# Exploring a nanobody's interface with FliT

The target was FliT, a flagellar protein from Microvirga, represented by a sequence that may be just one domain of it. The binding site combined a helical surface with a stretch of loop and strand near the C-terminus.

FliT sequence: MTETTFENAVDEMLGRLDPIMLVIQQGGGEAALYSLQQQLIELMGLIERNPGIEAATGDLYAAAEALVIDRAASLQPMARKLRLLVEAHQRFRNQLSAARPLKPGHKGVWLHGNLRFAA

Starting nanobody sequence: DVQLVESGGGLVQPGGSLRLSCAASGRGFSIRRMGWFRQAPGKEREFVVAIIGSRTFYDAVSLEGRFTISRDNAKNTVYLQINSLRPEDTAVYYCASGRPFTPPLGFGPDDFDYWGQGTLVTVSS

The two are predicted to dock like this:
Amino acid sequence: MTETTFENAVDEMLGRLDPIMLVIQQGGGEAALYSLQQQLIELMGLIERNPGIEAATGDLYAAAEALVIDRAASLQPMARKLRLLVEAHQRFRNQLSAARPLKPGHKGVWLHGNLRFAA
Amino acid sequence: DVQLVESGGGLVQPGGSLRLSCAASGRGFSIRRMGWFRQAPGKEREFVVAIIGSRTFYDAVSLEGRFTISRDNAKNTVYLQINSLRPEDTAVYYCASGRPFTPPLGFGPDDFDYWGQGTLVTVSS
């Protein structure tokens, strides 16, 4: 994948991911979490394995999940969880700036050993 | 809490096919990571295949395309279709469930939180 093609693919996926993050912030439930999972999986399939990006991905999803669960349970720490989600989103975007494209024969986030994505 | 119940194991001939099922309880099935592991006698439990959302993850070399995971969110059930069965596929097959994206991002037994009791698959002539 050329650098320009890679950058375009990442920008396209961020363009799909960012609205999902807004839906979650604005009251979205499990369907929005499912959409977030799908976009994170697709994005992680394009990049070379990177521990910083993996940690940021985990933090992002955990923050989104916690917010959705607390809202469903009518718990009250929403402002803090909203702030944590926004911060996790920004850290995730920042970590992606260091992402490198997955090359044939190189290890991706989900290509550990002989593991492969399948549709 | 999540409870997982596998079914569909049995005795099959080499070259045959088998479909395992895993019925899951609890909320949030559609957003959980679901996977299949197997454990042959005298061996450690090993990863077979997993699904996160609509994406599947498997060891393409080891499995040679013979194992297919699928999920039915309306029925809270995950399936494992096993084709072209070989004697070395004989094992207890376990369904597992966990959260996606928990670091470290991997498919080892420690990356899954809940386990079924297993269903025995025996492949013999």
């Amino acid at each position: 994948m050329t650098e320009t093609t890679f950058e375009n693919a990442v920008d396209e996926m961020l363009g799909r991911l960012d609205p999902i993050m807004l839906v979650i912030q604005q009251g979205g439930g499990e369907a929005a979490l499912y959409s977030l999972q799908q976009q994170l999986i697709e994005l992680m399939g394009l990049i070379e394995r990177n521990p910083g990006i993996e940690a940021a991905t985990g933090d992002l999803y955990a923050a989104a999940e916690a917010l959705v669960i607390d809202r469903a349970a009518s718990l009250q720490p929403m402002a803090r969880k909203l702030r944590l989600l926004v911060e996790a989103h920004q850290r995730f975007r920042n970590q992606l700036s260091a992402a490198r494209p997955l090359k044939p024969g190189h290890k991706g986030v989900w290509l550990h050993g002989n593991l492969r994505f399948a549709a | 809490d999540v409870q997982l119940v596998e079914s569909g194991g049995g005795l099959v001939q080499p070259g045959g096919s088998l479909r395992l099922s895993c019925a899951a309880s609890g909320r949030g099935f559609s957003i959980r990571r679901m996977g299949w592991f197997r454990q042959a006698p005298g061996k450690e439990r090993e990863f077979v295949v997993a699904i996160i959302g609509s994406r599947t993850f498997y060891d393409a070399v080891s499995l040679e395309g013979r194992f297919t995971i699928s999920r039915d969110n309306a029925k809270n059930t995950v399936y494992l279709q096993i084709n072209s069965l070989r004697p070395e596929d004989t094992a207890v097959y376990y369904c597992a469930s966990g959260r996606p994206f928990t670091p470290p991002l991997g498919f080892g037994p420690d990356d899954f939180d809940y386990w079924g009791q297993g269903t025995l698959v025996t492949v013999s002539s």

Nothing was measured experimentally: all structures and effects on binding were computational predictions. Residues are numbered sequentially along each chain, not by an antibody scheme. Every substitution was in the nanobody and was made on the baseline, the best design up to that point.

## CDR1, CDR2 and their surroundings

The first design made Gly53Glu in CDR2, where the glycine only grazed FliT's Tyr34, Gln37 and Gln38. It was expected to be a much weaker binder. No reliable pose emerged, so the cause was uncertain, but a charged side chain may not have fitted so close to the helix.

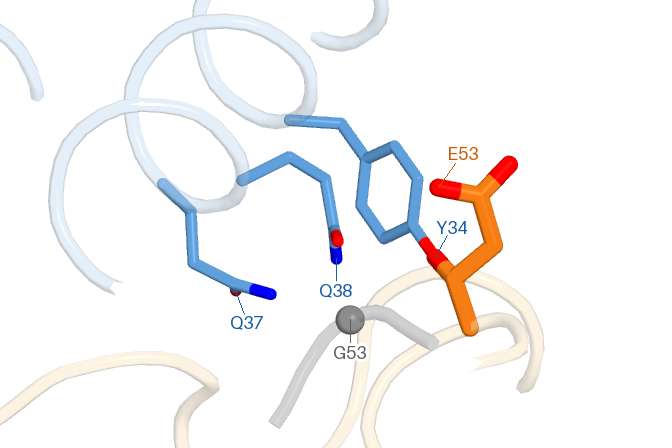
Gly53Glu near FliT's Tyr34, Gln37 and Gln38, with the old side chain gray, the new one orange and target residues blue in all close-ups. Each close-up shows one of several predicted models, with close polar atoms joined by dashes; the text follows the consensus of the predictions, so the two can differ.

Ile31Arg was paired with Asp59Val. In CDR1, Ile31 had packed against FliT's Glu30, Leu33 and Tyr34 and made a backbone hydrogen bond to Gln37, while Asp59 in CDR2 rested on FliT's Asn114. The pair was expected to reduce affinity sharply, and the complex could not be modelled with confidence. Arginine may have suited the partly nonpolar patch poorly, although either substitution could have been responsible.

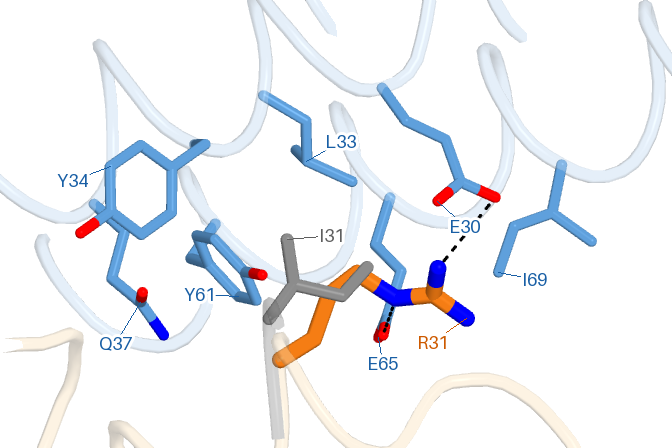
Ile31Arg among FliT residues including Glu30, Leu33, Tyr34 and Gln37.

Gly28Trp and Gly106Arg replaced a CDR1 glycine that brushed FliT's Glu30 and a CDR3 glycine with no persistent target contact. This design was expected to be a stronger binder and became the baseline. Trp28 lay against FliT's Glu30, Val68, Ile69 and Ala72, and the nanobody's Ser30 gained a backbone hydrogen bond to Glu30. Arg106 made no lasting contact, so the indole ring covering nonpolar surface was the likelier explanation, though it was not tested alone.

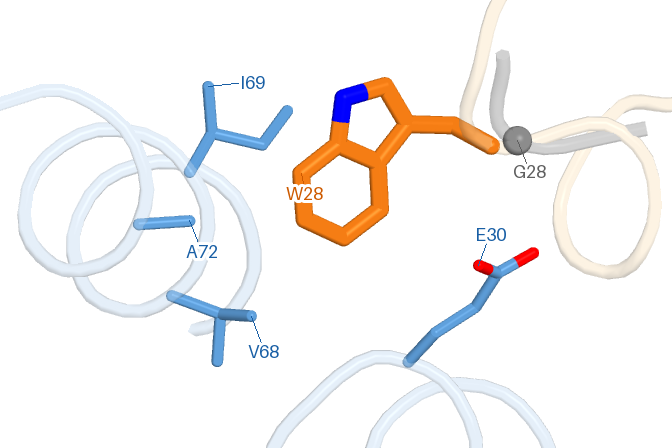
Gly28Trp with FliT's Glu30, Val68, Ile69 and Ala72.

Ser30Phe and Ser54Tyr exchanged two serines for aromatics. Ser30 had hydrogen-bonded to FliT's Glu30, and Ser54 in CDR2 to FliT's Tyr34 and Gln38. A much weaker binder was expected, with no dependable pose to inspect. One or both rings may have crowded the helix.

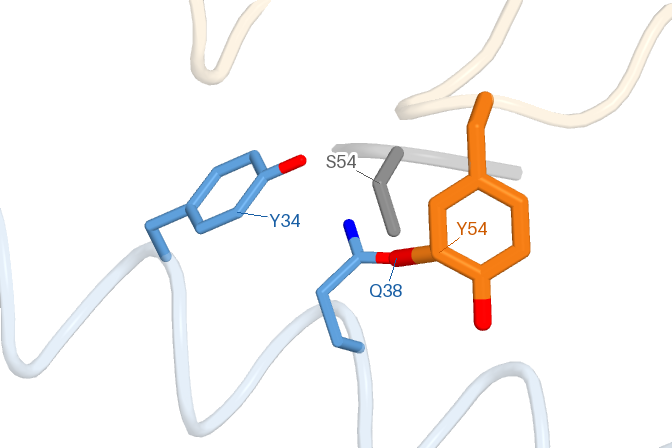
Ser54Tyr beside FliT's Tyr34 and Gln38.

Next, Trp28Ser accompanied Phe57Tyr. Trp28 had covered the patch around FliT's Ile69, and Phe57 in CDR2 had contacted FliT's Trp110 and Phe117. Together they were expected to reduce affinity greatly. Ser28 hydrogen-bonded to FliT's Glu30 but left the nonpolar patch bare, and Ser30 lost its bonds to that glutamate. Tyr57 lay on FliT's Leu111 and Phe117. Losing the tryptophan was a plausible cause, though the added hydroxyl at 57 could have contributed.

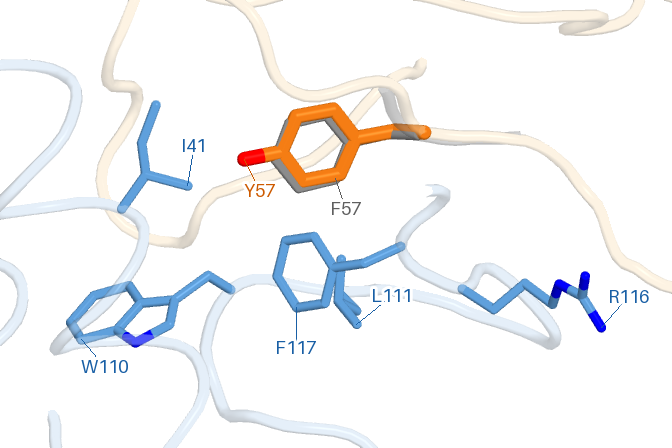
Phe57Tyr with FliT's Ile41, Trp110, Leu111, Arg116 and Phe117.

## CDR3 against the helices

Thr56Asn was combined with Phe101Tyr. Thr56 had formed a main-chain hydrogen bond with FliT's Ala118, while Phe101 in CDR3 nestled among FliT's Gln37, Leu40, Ile41, Thr57, Tyr61 and Trp110. The design was expected to be a weaker binder. Asn56 preserved the main-chain bond, but Tyr101 retained only Thr57 and Tyr61. This suggested that the largely hydrophobic pocket accommodated a hydroxyl poorly.

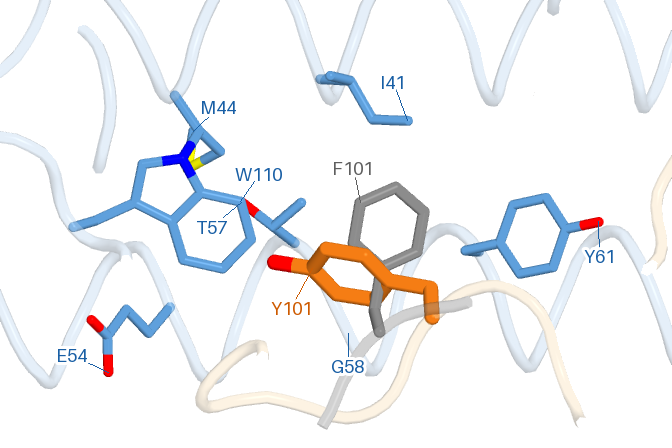
Phe101Tyr among FliT residues including Ile41, Thr57, Tyr61 and Trp110.

Ser54Asn and Phe101Asn placed amides at the serine bonded to FliT's Tyr34 and Gln38 and at the phenylalanine in that pocket. They were expected to reduce affinity. Asn54 still bonded to Gln38, though not Tyr34, and Asn101 had no stable contact. The nanobody's Thr102 and Pro103 picked up FliT's Gly58 and Trp110, respectively, but probably could not make up for the missing ring.

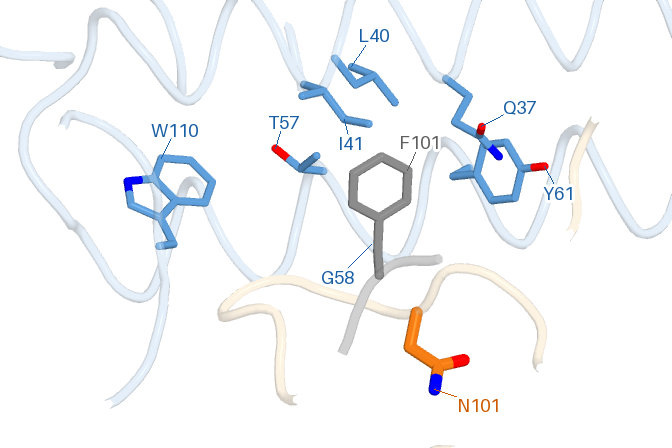
Phe101Asn with FliT residues including Gln37, Leu40, Ile41 and Tyr61.

Leu105Arg altered a CDR3 residue resting on FliT's Val109 and Trp110. The result was expected to be a weaker binder. Yet Arg105 reached FliT's Met44, Glu54, Thr57 and Trp110 and hydrogen-bonded to the Glu54 backbone. These contacts did not explain the outcome, although partly burying a charge without a salt bridge may have cost more than they returned.

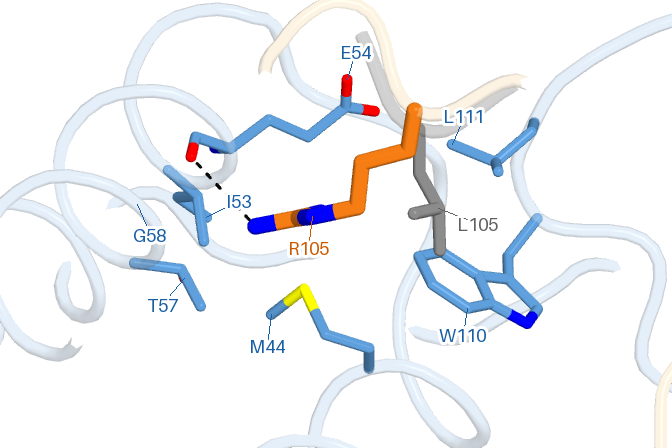
Leu105Arg with FliT residues including Met44, Glu54, Thr57 and Trp110.

## The patches around FliT's Tyr34 and Trp110

Ser30Val and Ile31Phe changed neighbors in CDR1. Ser30 had bonded to FliT's Glu30, while Ile31 touched FliT's Leu33 and Tyr34 and bonded through its backbone to Gln37. Affinity was expected to stay about the same, and the baseline was retained. Val30 gave up the hydrogen bonds and leaned on Tyr34, while Phe31 kept the isoleucine's contacts and added Glu30. New packing may have offset the lost polar interactions.

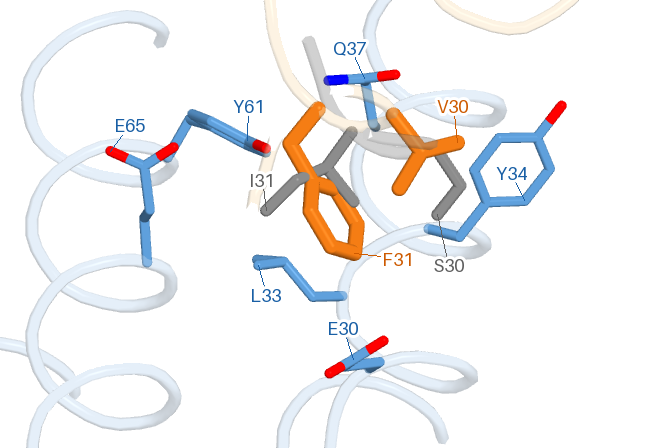
Ser30Val and Ile31Phe near FliT residues including Glu30, Leu33 and Tyr34.

Ile31Val came with Phe57Ile, changing the isoleucine on FliT's Leu33 and Tyr34 and the phenylalanine on FliT's Trp110 and Phe117. The combination was expected to enhance affinity, and both were carried forward. Val31 reproduced the earlier contacts, whereas Ile57 settled against FliT's Leu111, Leu115 and Phe117. Nearby, the nanobody's Tyr58 gained FliT's Phe117, and Phe101 traded FliT's Thr57 and Trp110 for Met44. A branched aliphatic side chain at 57 may have fitted the hydrophobic cluster better, though this design could not separate the substitutions.

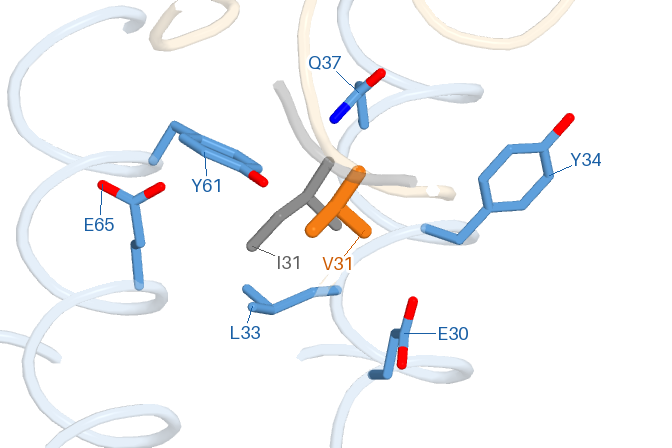
Ile31Val with FliT residues including Glu30, Leu33, Tyr34 and Gln37.

Pro103Met replaced a CDR3 proline that touched only FliT's Glu54. It was expected to give a stronger binder and joined the baseline. Met103 kept that contact and extended to FliT's Thr57 and Trp110. Its long, flexible, uncharged side chain probably filled space that proline could not reach.

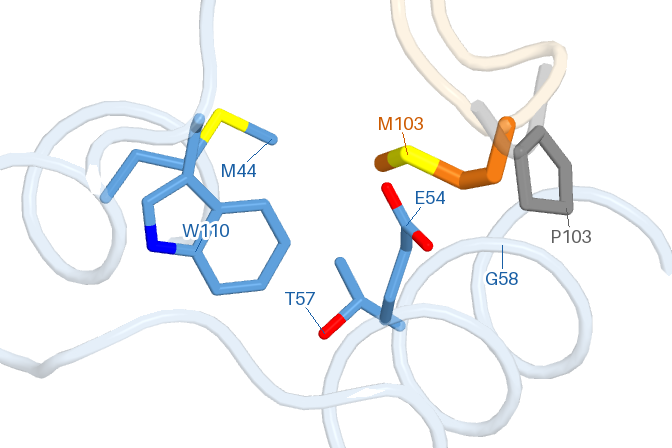
Pro103Met with FliT's Met44, Glu54, Thr57, Gly58 and Trp110.

## CDR2 along the C-terminal strand

Tyr58Gly was made together with Asp59Gln. Tyr58 had formed a main-chain hydrogen bond with FliT's Arg116 and packed against Arg116, Phe117 and Ala118, while Asp59 now only skimmed FliT's Asn114 and Leu115. This design was expected to be a far weaker binder. Gly58 scarcely reached Arg116, Gln59 took over the main-chain bond, and the nanobody's Arg55 and Thr56 lost their bonds to FliT's Ala118. Replacing an aromatic residue with flexible glycine may have let the strand pairing slip, although Gln59 could have shared the responsibility.

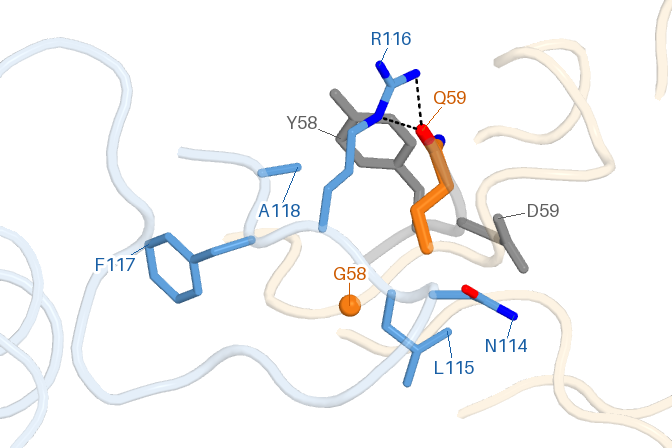
Tyr58Gly and Asp59Gln beside FliT's Asn114, Leu115, Arg116, Phe117 and Ala118.

Arg55Asn shortened a side chain that lay across FliT's Ile41 and Phe117 and hydrogen-bonded to the Ala118 backbone. The substitution was expected to reduce affinity substantially. Asn55 merely brushed FliT's Ala119, and the neighboring Thr56 lost its bond to Ala118. A new salt bridge between the nanobody's Asp59 and FliT's Arg116 did not compensate. Arginine's length probably mattered, allowing its hydrocarbon stem to pack while its tip bonded to the target's tail.

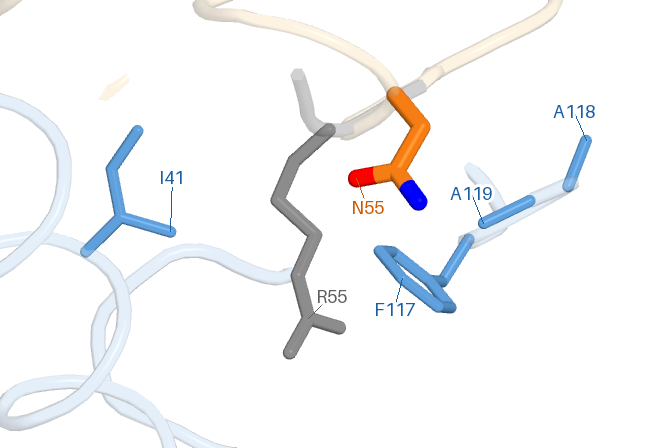
Arg55Asn with FliT's Ile41, Phe117, Ala118 and Ala119.

## Across the helical face

Trp28Gly and Met103Pro restored two starting residues, removing the tryptophan on FliT's Glu30, Val68, Ile69 and Ala72 and the methionine on FliT's Glu54, Thr57 and Trp110. A much weaker binder was expected. Gly28 offered just a backbone hydrogen bond to Glu30, and Pro103 touched only Glu54. The loss was consistent with both larger side chains providing useful packing, without revealing each one's share.

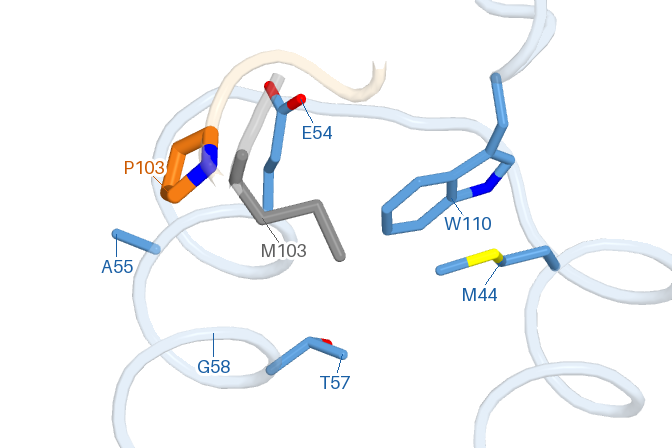
Met103Pro with FliT residues including Glu54, Thr57 and Trp110.

Ile52Asn changed a CDR2 residue that rested against FliT's Ile41. It was expected to reduce affinity severely, and no trustworthy pose was obtained. Because asparagine is close to isoleucine in size, polarity at a hydrophobic contact was a plausible cause, though the loop's shape might also have changed.

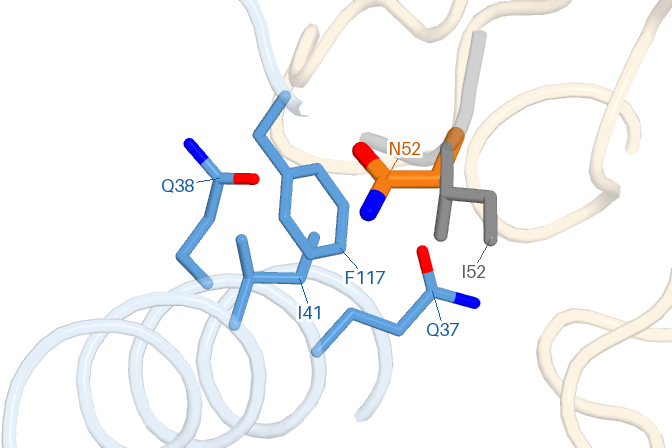
Ile52Asn, laid onto the baseline's pose, with FliT's Gln37, Gln38, Ile41 and Phe117.

Val31Ile added a carbon back to the residue contacting FliT's Glu30, Leu33, Tyr34 and Gln37. The design was expected to be a comparable binder, so valine stayed. Ile31 kept everything but the Glu30 contact, including its backbone bond to Gln37. The two residues seemed interchangeable, suggesting that Phe57Ile had supplied the gain when it was paired with Ile31Val.

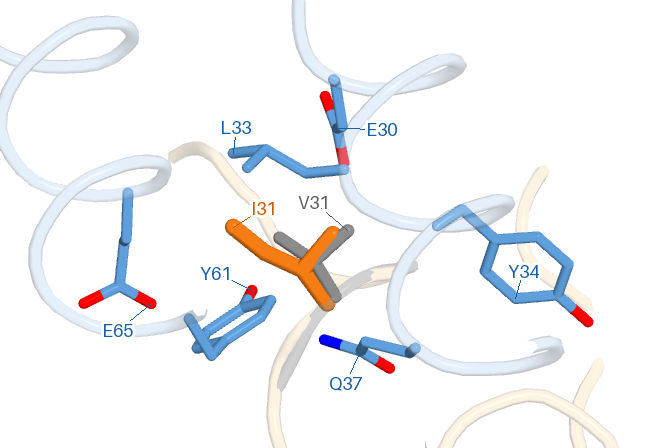
Val31Ile with FliT residues including Glu30, Leu33, Tyr34 and Gln37.

Phe101Asp substituted an acid for the ring lying among FliT's Gln37, Leu40, Ile41, Met44 and Tyr61. This was expected to be a far weaker binder. Asp101 held no lasting contact, the nanobody's Arg99 lost its salt bridge to FliT's Glu65, and Pro100 left FliT's Gln37. As with tyrosine and asparagine, the pocket appeared to disfavor polarity, and vacating it probably loosened the adjoining loop.

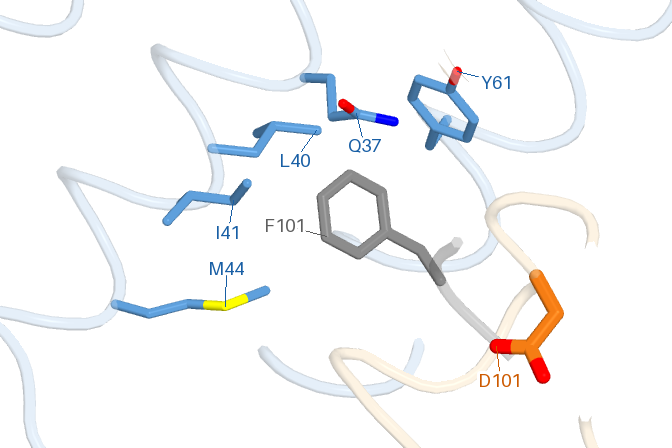
Phe101Asp with FliT's Gln37, Leu40, Ile41, Met44 and Tyr61.

Ser54Gly removed the side chain of a residue hydrogen-bonded to FliT's Gln38. Affinity was expected to be essentially unchanged, and serine was kept. Gly54 lost the Gln38 bonds but formed a backbone bond to FliT's Tyr34. The hydroxyl therefore seemed dispensable. Small size may have mattered more, although tyrosine and asparagine had been tried here only alongside other substitutions.

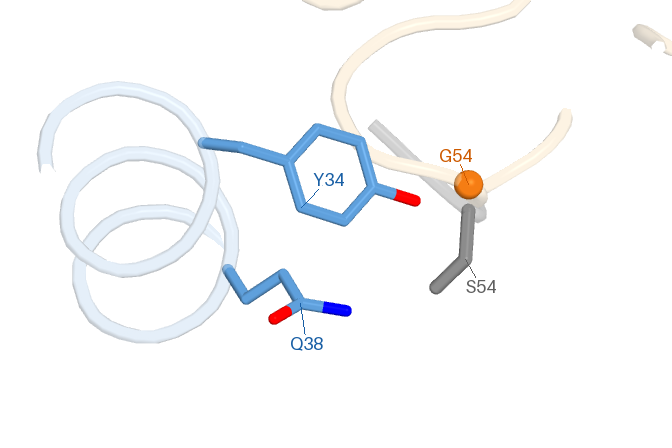
Ser54Gly beside FliT's Tyr34 and Gln38.

## The whole interface

The best design overall was the baseline established by Pro103Met, which also carried Gly28Trp, Ile31Val, Phe57Ile and Gly106Arg. It was expected to be a much stronger binder than the starting nanobody, and its interface was modelled with confidence.

Final nanobody sequence: DVQLVESGGGLVQPGGSLRLSCAASGRWFSVRRMGWFRQAPGKEREFVVAIIGSRTIYDAVSLEGRFTISRDNAKNTVYLQINSLRPEDTAVYYCASGRPFTMPLRFGPDDFDYWGQGTLVTVSS

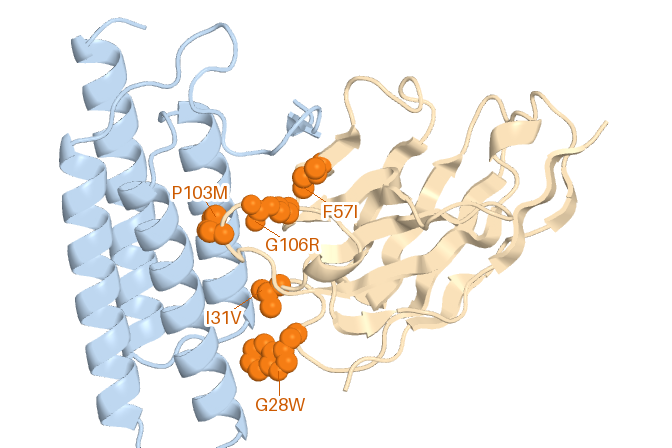
The final complex, with FliT pale blue, the nanobody pale orange and side chains differing from the start as orange spheres.

On the helices, the predictions favored well-fitted hydrophobic side chains: phenylalanine at nanobody position 101 in the pocket around FliT's Leu40, Ile41 and Tyr61, isoleucine at 52 against FliT's Ile41, and methionine at 103 reaching FliT's Trp110. Tryptophan at 28 over FliT's Val68, Ile69 and Ala72 also appeared valuable, though it was only ever changed in pairs. Position 31 accepted valine or isoleucine, and phenylalanine alongside Val30.

Along the strand, they favored the long arginine at nanobody position 55, isoleucine at 57 and probably tyrosine at 58, with main-chain bonds to FliT's Arg116 and Ala118 intact. They also favored keeping glycine at 53, a small residue at 54 and leucine at 105. The substitutions to avoid, by these predictions, were polar residues at 52 or 101, glutamate at 53, arginine at 105, and those that stripped packing from 28, 55 or 58.